# Fitting a Minibinder to the von Hippel-Lindau Homolog of Caenorhabditis elegans

The surface this binder covers is a stretch of beta strands and neighbouring loops, where arginines and lysines lie among hydrophobic side chains. It belongs to the von Hippel-Lindau tumor suppressor homolog of Caenorhabditis elegans. The 83-residue minibinder meets it with two helices and a loop.

Target sequence: MSDGSMDDDGRLFPDLGSSTHDNREIRVRFLNRCAYPVDVFWLNPSKQPTKYGTLAQKKYLDIKTFKDHPWVARRSFDGCKVLVNEKEVFWPEPAPRMNLIVRNHCVITMKVQSLREIAGRSFLRHNPTEVPNKIKGLPRELQFEVKHFLDRKQEYSEIVCRSIPPPGPQRPQQ

Starting binder: MTIYELLLEAFDNGPVDLPDPEDMTPEERELYIEYLQSLISDVEMERDEADPEDPDGFGPGGEARANARIADLRSQIEQARAL

All structures and binding outcomes here are computed predictions, not measurements. In each round, a script introduces mutations into the best design so far. Mutated residues always belong to the binder, and target residues are identified as such.

## Round 1

Helix 2 receives glutamate in place of Asp42 and asparagine in place of Glu49. Asp42 forms salt bridges with target Arg29 and Arg103 and a hydrogen bond to target His105, while Glu49 touches target Leu31 and pairs with target Arg33.

The variant performs about the same in silico, so the starting design stays. Glu42 keeps target Arg103 and His105 but loses Arg29, and Asn49 retains only target Leu31. The lost salt bridges may be dispensable, or offset by new ones from the binder's loop to target Lys58 and Lys59.

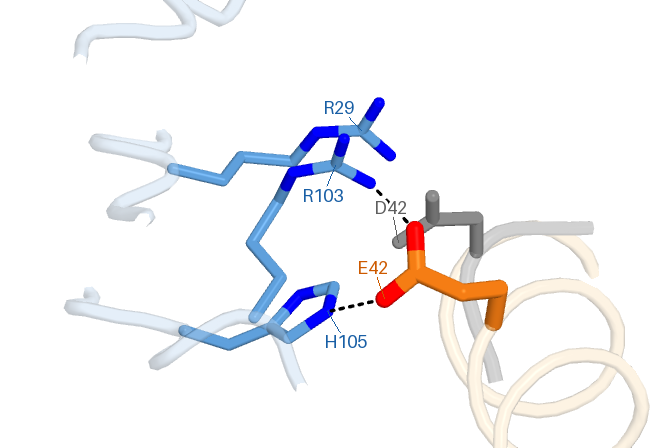
Glutamate (orange, new) in place of Asp42 (gray, old), with target Arg29, Arg103 and His105 (blue). The close-ups each come from a single predicted structure, whose polar contacts are dashed; the text follows the consensus of the predictions, so the two can differ.

## Round 2

The mutations are tyrosine in place of Met45 and aspartate in place of Glu46. Met45 lies across target Arg29, Leu31, Tyr60 and His105, and Glu46 pairs with target Arg29 and hydrogen-bonds to target Tyr60.

This variant probably underperforms the starting design in silico and is set aside. Both new residues lose target Tyr60 while keeping their other partners. Aspartate may be too short to reach it, though the effects of the two mutations cannot be separated.

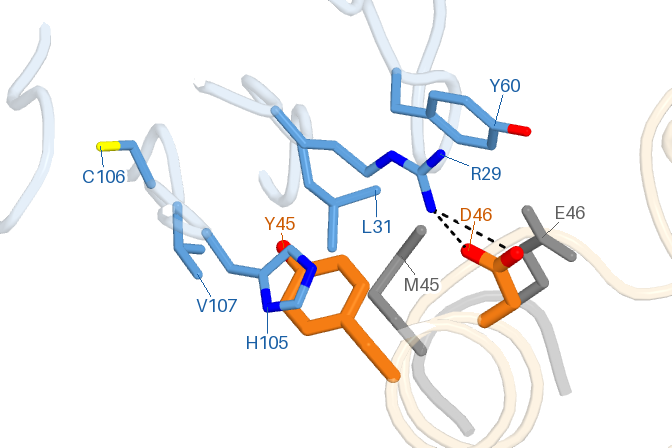
Tyrosine in place of Met45 and aspartate in place of Glu46, with target Arg29, Leu31, Tyr60 and His105.

## Round 3

This round puts serine in place of Tyr4, tyrosine in place of Asp42 and tryptophan in place of Glu49. Tyr4, on helix 1, rests against target Asn99 and Ile101, and the two acids pair with target arginines.

In silico, the result underperforms by a wide margin and is discarded. It has no reliable placement on the target, so new contacts cannot be assigned. Shrinking a packing residue while exchanging two acids for bulky rings plausibly disturbs the fit of both helices.

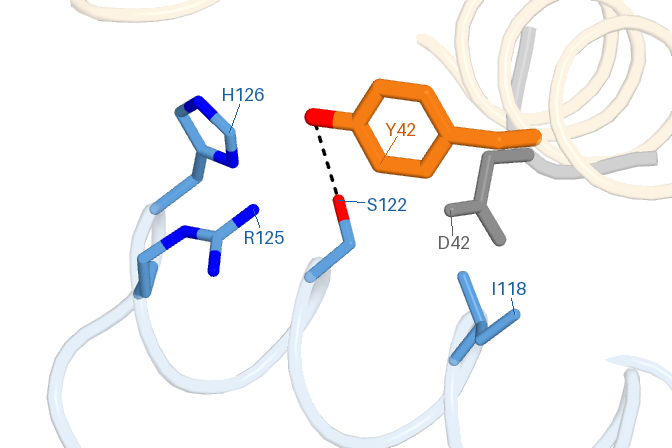
Tyrosine in place of Asp42, with the old binder laid onto the new pose and target Ile118, Ser122, Arg125 and His126 drawn.

## Round 4

The binder takes alanine in place of Ser38, glutamate in place of Asp42 and phenylalanine in place of Asp54. Ser38, on helix 2, hydrogen-bonds to the backbone of target Ile101. Asp42 engages target Arg29, Arg103 and His105, and the loop residue Asp54 pairs with target Lys59.

Performance in silico is essentially unchanged, and the starting design remains. Ala38 only grazes target Ile101, Glu42 keeps the old partners but approaches target Asp62, and Phe54 leans on target Lys59. Neither the serine's hydrogen bond nor the loop's salt bridge appears essential here.

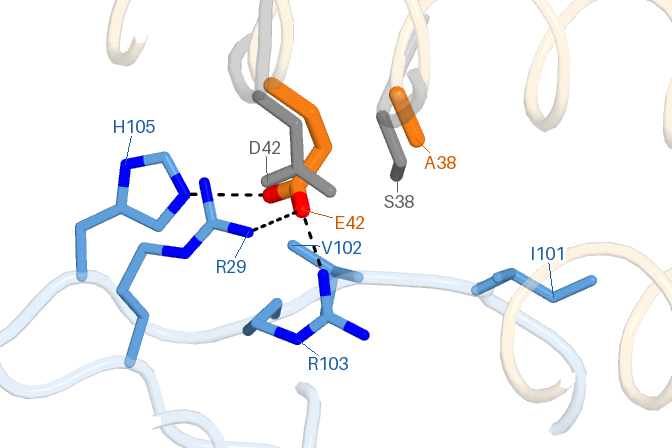
Glutamate in place of Asp42 and alanine in place of Ser38, with target Arg29, Ile101, Arg103 and His105.

## Round 5

Here there is lysine in place of Phe11, arginine in place of Ser41 and phenylalanine in place of Met45. Phe11, on helix 1, contacts target Arg27, Ile101, Val102 and Arg103. On helix 2, Ser41 brushes target His105, and Met45 spans the target's strands.

The combination outperforms the starting design in silico, and all three mutations are carried forward. Lys11 loses target Arg27 but adds a backbone hydrogen bond to target Arg103, despite their like charges. Arg41 makes little contact. Phe45 covers target Arg29, Leu31, His105 and now Val107, and its nonpolar ring may suit this partly hydrophobic patch. No single mutation can take the credit.

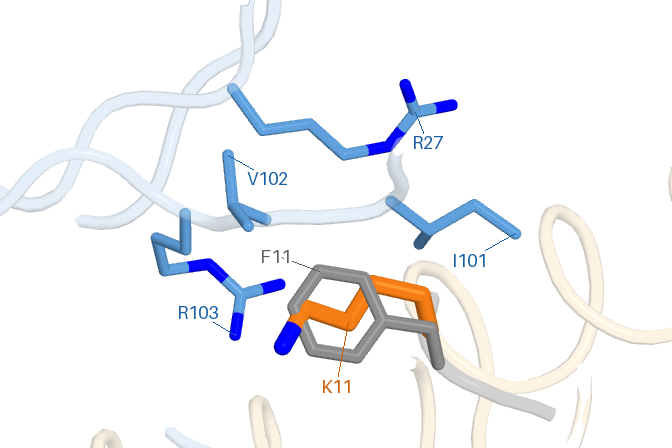
Lysine in place of Phe11, with target Arg27, Ile101, Val102 and Arg103.

## Round 6

The next pair is histidine in place of Tyr4 and glycine in place of Ala50. Tyr4 contacts target Asn99 and Ile101, while Ala50, in the loop after helix 2, touches target Tyr60.

This design outperforms the best design so far in silico and replaces it. His4 preserves the packing and adds a hydrogen bond to the backbone of target Asn99. Gly50 hardly meets the target, but binder Asp51 now rests on target Lys58. The gain could come from the new hydrogen bond, from glycine letting the loop turn more freely, or from both.

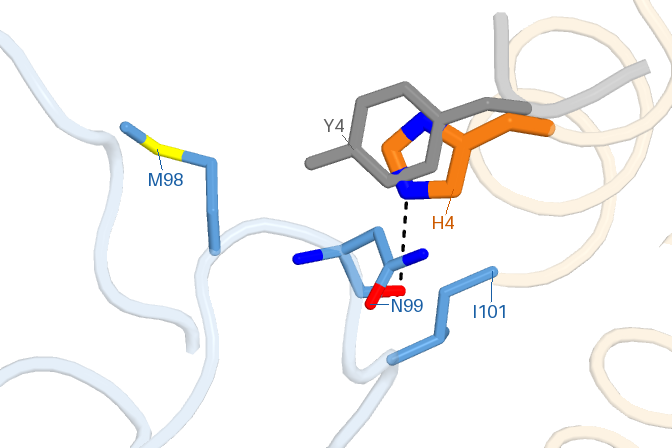
Histidine in place of Tyr4, with target Met98, Asn99 and Ile101.

## Round 7

Arginine in place of Glu46 reverses the charge of a residue that lies against target Tyr60 and hydrogen-bonds to it.

The two designs are about level in silico, so Glu46 stays. Arg46 makes the same kinds of contact with target Tyr60, suggesting that a long polar side chain matters more here than the sign of its charge.

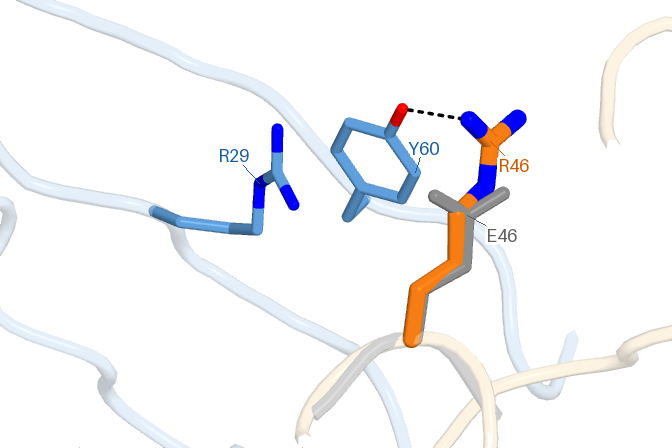
Arginine in place of Glu46, with target Arg29 and Tyr60.

## Round 8

Serine in place of Arg41 restores the starting residue. The arginine only skims target Val102 and His105.

The reversion slightly outperforms the best design so far in silico and is kept. Ser41 scarcely reaches target His105, but binder Tyr35 regains contact with target Ile101. Arginine may have been mildly unfavorable near this positively charged surface, and the gain in round 5 probably came from one or both of its companions.

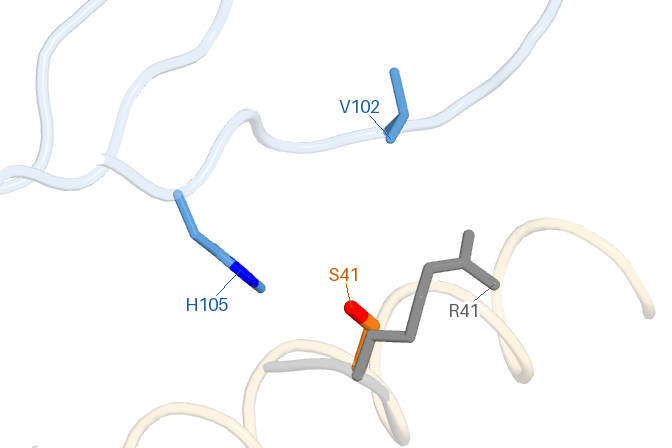
Serine in place of Arg41, with target Val102 and His105.

## Round 9

This variant has isoleucine in place of Lys11 and threonine in place of Asp51. Lys11 lies along target Ile101 and Arg103, with a backbone hydrogen bond to the latter, and Asp51 touches target Lys58.

It underperforms heavily in silico and is dropped. Ile11 keeps target Ile101 and the hydrogen bond but no longer packs against target Arg103, and Thr51 nearly loses target Lys58. These side chains, both branched close to the backbone, may fit their sites poorly, and either could be responsible.

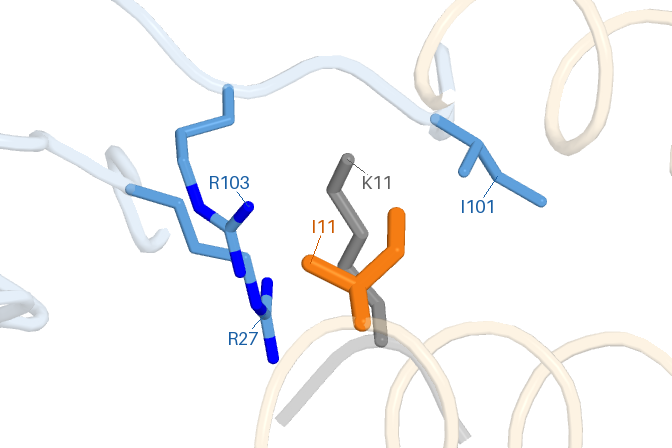
Isoleucine in place of Lys11, with target Arg27, Ile101 and Arg103.

## Round 10

The mutations are phenylalanine in place of Leu8 and alanine in place of Gly50. Leu8, on helix 1, sits against target Arg27 and Ile101, while Gly50 grazes target Leu31 and Lys58.

Together they greatly underperform in silico, and neither is kept. Phe8 has the same partners as leucine, and Ala50 reaches target Tyr60. However, binder His4 loses target Ile101, and binder Asp51 loses target Lys58. The larger ring may displace helix 1, or alanine may restrict the loop.

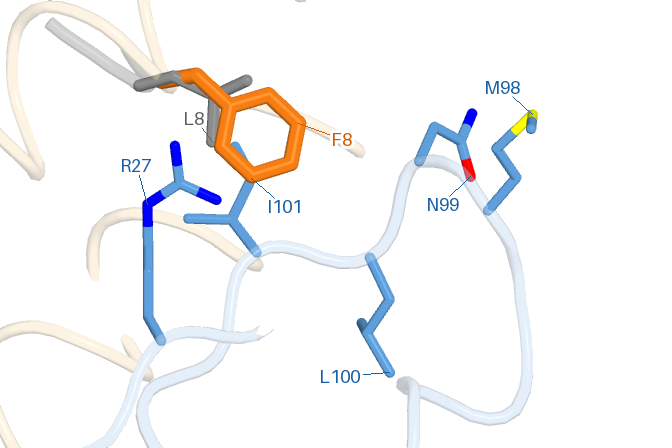
Phenylalanine in place of Leu8, with target Arg27 and Met98 through Ile101.

## Round 11

Aspartate in place of Glu34 shortens a helix 2 residue that pairs with target Arg97 and touches target Leu100.

The mutation makes little difference in silico, and Glu34 remains. Asp34 keeps both interactions, so this part of the target loop seems to accommodate an acid of either length.

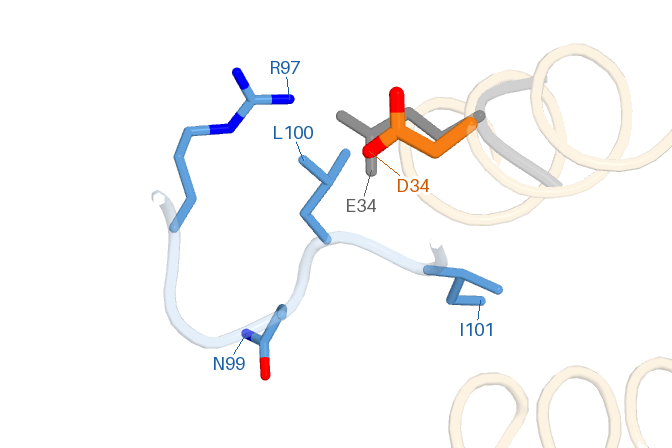
Aspartate in place of Glu34, with target Arg97, Asn99, Leu100 and Ile101.

## Round 12

This round combines leucine in place of Ile3, phenylalanine in place of Lys11 and alanine in place of Gly50. Ile3, on helix 1, has no consistent target contact, Lys11 meets target Ile101 and Arg103, and Gly50 makes only glancing contact.

The variant underperforms in silico and is not retained. Phe11 recovers its original partners, while Leu3 and Ala50 make no stable contact. Binder Leu7 and Tyr35 both leave target Ile101, but the contacts do not establish which mutation is costly.

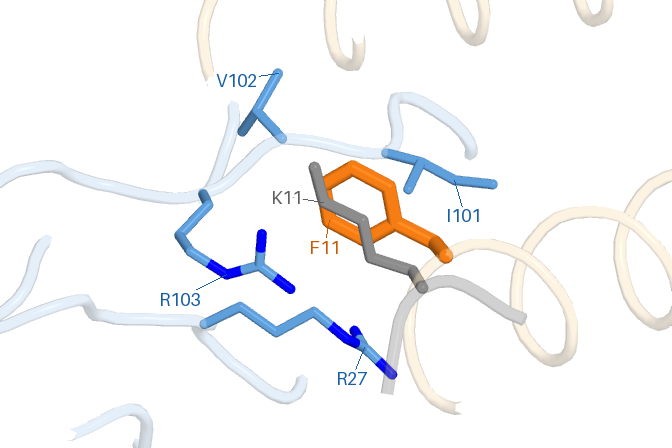
Phenylalanine in place of Lys11, with target Arg27, Ile101, Val102 and Arg103.

## Round 13

The binder receives arginine in place of Lys11 and glutamine in place of Tyr35. Both old residues touch target Ile101, and Lys11 also engages target Arg103.

By a large margin, the pair underperforms in silico and is rejected. The predicted arrangement is too uncertain to show new contacts. Arginine may sit badly beside target Arg103, or losing the tyrosine ring may loosen the packing around target Ile101.

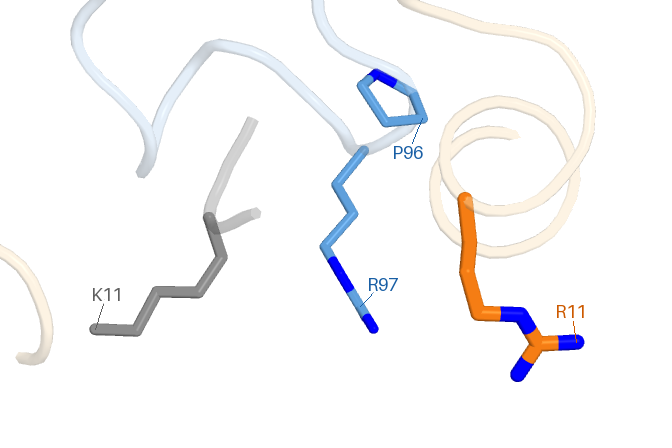
Arginine in place of Lys11, with the old binder laid onto the new pose and target Pro96 and Arg97 drawn.

## Round 14

This design carries tyrosine in place of Lys11, glutamine in place of Asp42 and methionine in place of Gly50. Lys11 contacts target Ile101 and Arg103, Asp42 bonds to target Arg103 and His105, and Gly50 skims target Leu31 and Lys58.

It sharply underperforms the best design so far in silico and is set aside. Tyr11 packs broadly and Met50 reaches target Leu31 and Tyr60. Neutral Gln42, however, offers target Arg103 only a hydrogen bond and loses target His105. The missing charge is a plausible cause, as is the missing glycine.

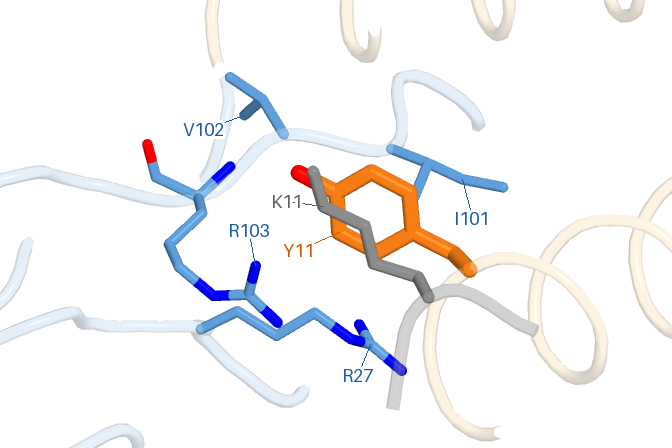
Tyrosine in place of Lys11, with target Arg27, Ile101, Val102 and Arg103.

## Round 15

The mutations are lysine in place of His4, glutamate in place of Asp12 and alanine in place of Gly50. His4 holds target Asn99 and Ile101, Asp12 on helix 1 pairs with target Arg27 and Lys64, and Gly50 makes little contact.

In silico this set underperforms severely, and it is discarded. Lys4 shifts to target Met98, Glu12 loses the salt bridge to target Lys64, and Ala50 meets target Tyr60. Binder Glu34 also loses its pairing with target Arg97. The fit against the target loop appears disturbed, though any of the mutations could contribute.

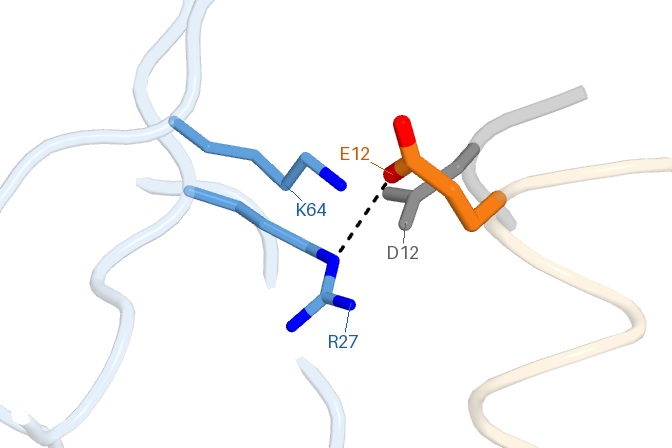
Glutamate in place of Asp12, with target Arg27 and Lys64.

## Round 16

Helix 2 takes glutamate in place of Ser41 and asparagine in place of Glu49. Ser41 brushes target His105. Glu49 touches target Leu31 and holds target Arg33 through a salt bridge and a backbone hydrogen bond.

The result roughly matches the best design so far in silico and is not adopted. Glu41 stays peripheral, and Asn49 loses only the salt bridge. As in round 1, the charge at position 49 seems optional.

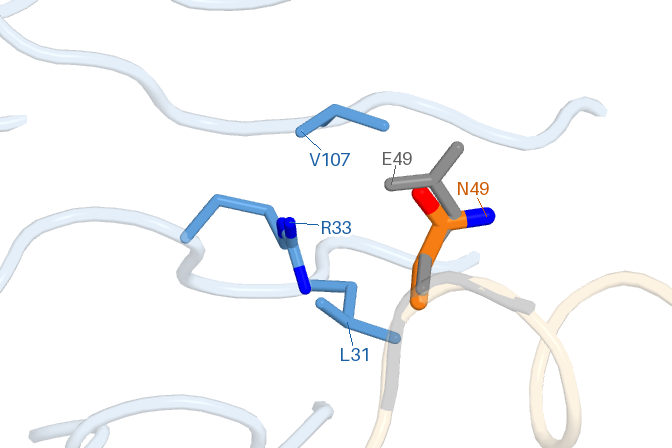
Asparagine in place of Glu49, with target Leu31, Arg33 and Val107.

## Round 17

Threonine in place of Ser41 adds a methyl group to a residue in faint contact with target His105.

This single mutation underperforms in silico, so serine stays. Thr41 makes the same faint contact, which does not explain the result, although binder Glu49 loses its backbone hydrogen bond to target Arg33. Threonine's beta branch may suit the helix poorly, a problem that serine, arginine and glutamate would not share.

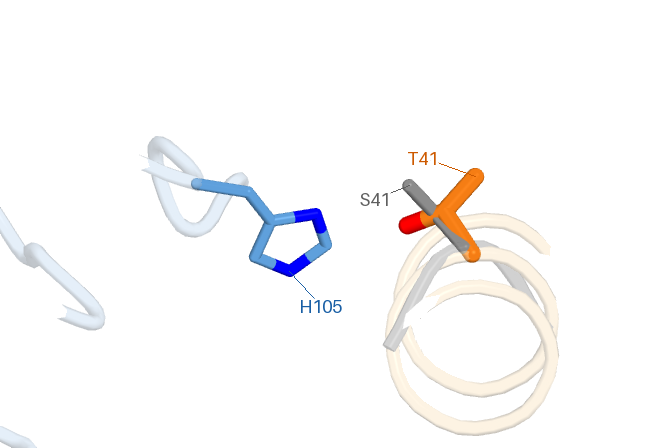
Threonine in place of Ser41, with target His105.

## Round 18

Tryptophan in place of Lys11 puts a large ring system where lysine meets target Ile101 and Arg103.

The variant performs comparably in silico, and Lys11 is retained. Trp11 covers target Ile101, Val102 and Arg103 without the backbone hydrogen bond, while binder Leu7 and Tyr35 lose target Ile101. Broader packing and relief from charge repulsion may balance these losses. A positive charge is apparently not required here.

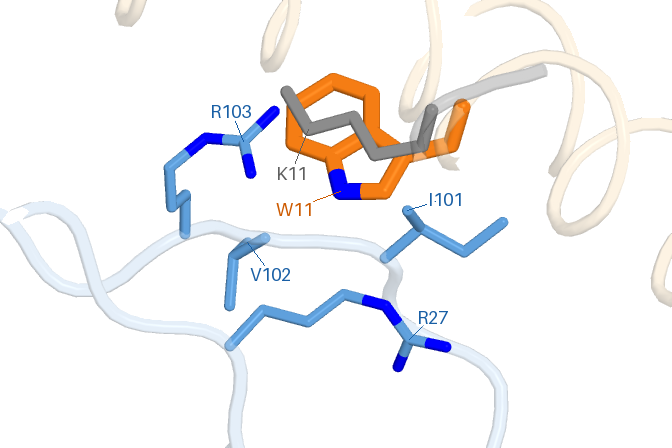
Tryptophan in place of Lys11, with target Arg27, Ile101, Val102 and Arg103.

## Round 19

This round puts tyrosine in place of Glu46 and glutamine in place of Gly50. Glu46 touches and hydrogen-bonds to target Tyr60, and Gly50 grazes target Leu31 and Lys58.

The pair underperforms greatly in silico and is dropped. Tyr46 contacts target Tyr60 without the hydrogen bond, and Gln50 scarcely meets target Lys58. Binder Asp51 and Asp54 lose target Lys58 and Lys59, respectively, suggesting a rearranged loop, although either mutation could be the cause.

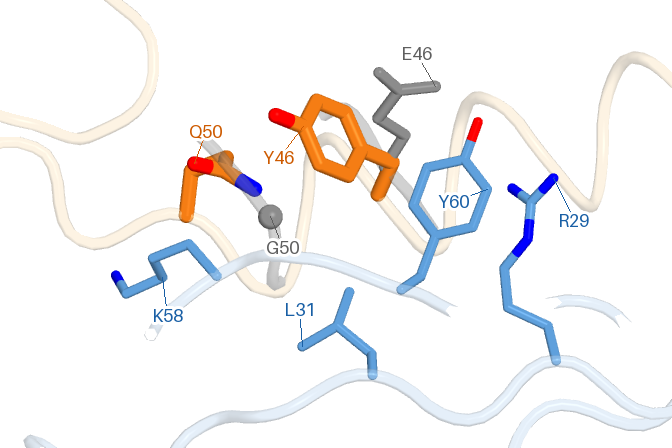
Tyrosine in place of Glu46 and glutamine in place of Gly50, with target Arg29, Leu31, Lys58 and Tyr60.

## The resulting design

The best design overall comes from round 8 and far outperforms the starting design in silico, with a confidently predicted interface. It has histidine in place of Tyr4, lysine in place of Phe11, phenylalanine in place of Met45 and glycine in place of Ala50.

Final binder: MTIHELLLEAKDNGPVDLPDPEDMTPEERELYIEYLQSLISDVEFERDEGDPEDPDGFGPGGEARANARIADLRSQIEQARAL

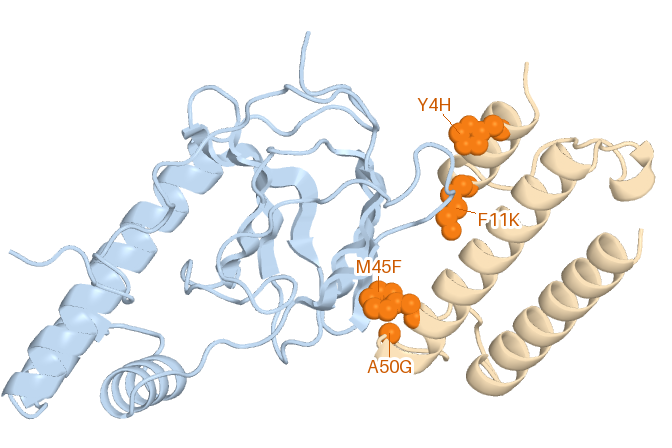
The final complex, with the target in pale blue, the binder in pale orange and the side chains that differ from the start as orange spheres.

## What this target wants from a binder

The predictions favor packing in two regions. Target Ile101 is surrounded by binder His4, Leu7, Leu8, Lys11 and Tyr35, with tryptophan about as good as lysine at position 11. On the strands, binder Phe45 covers the patch around target Leu31 and Val107, and a long polar residue at binder position 46, glutamate or arginine, hydrogen-bonds to target Tyr60.

They also favor acids facing the target's basic residues: binder Asp12 at target Arg27 and Lys64, binder position 34 at target Arg97, and binder position 42 at target Arg103. Aspartate and glutamate both serve at positions 34 and 42, while the charges at binder positions 49 and 54 appear less important.

Binder positions with little contact matter too. The predictions favor serine over threonine at position 41, and every variant that gives up Gly50 underperforms in silico, though always alongside other mutations. With the same caveat, they argue against a neutral residue at position 42, serine or lysine at 4, phenylalanine at 8, isoleucine or arginine at 11, glutamine at 35 and tyrosine at 46.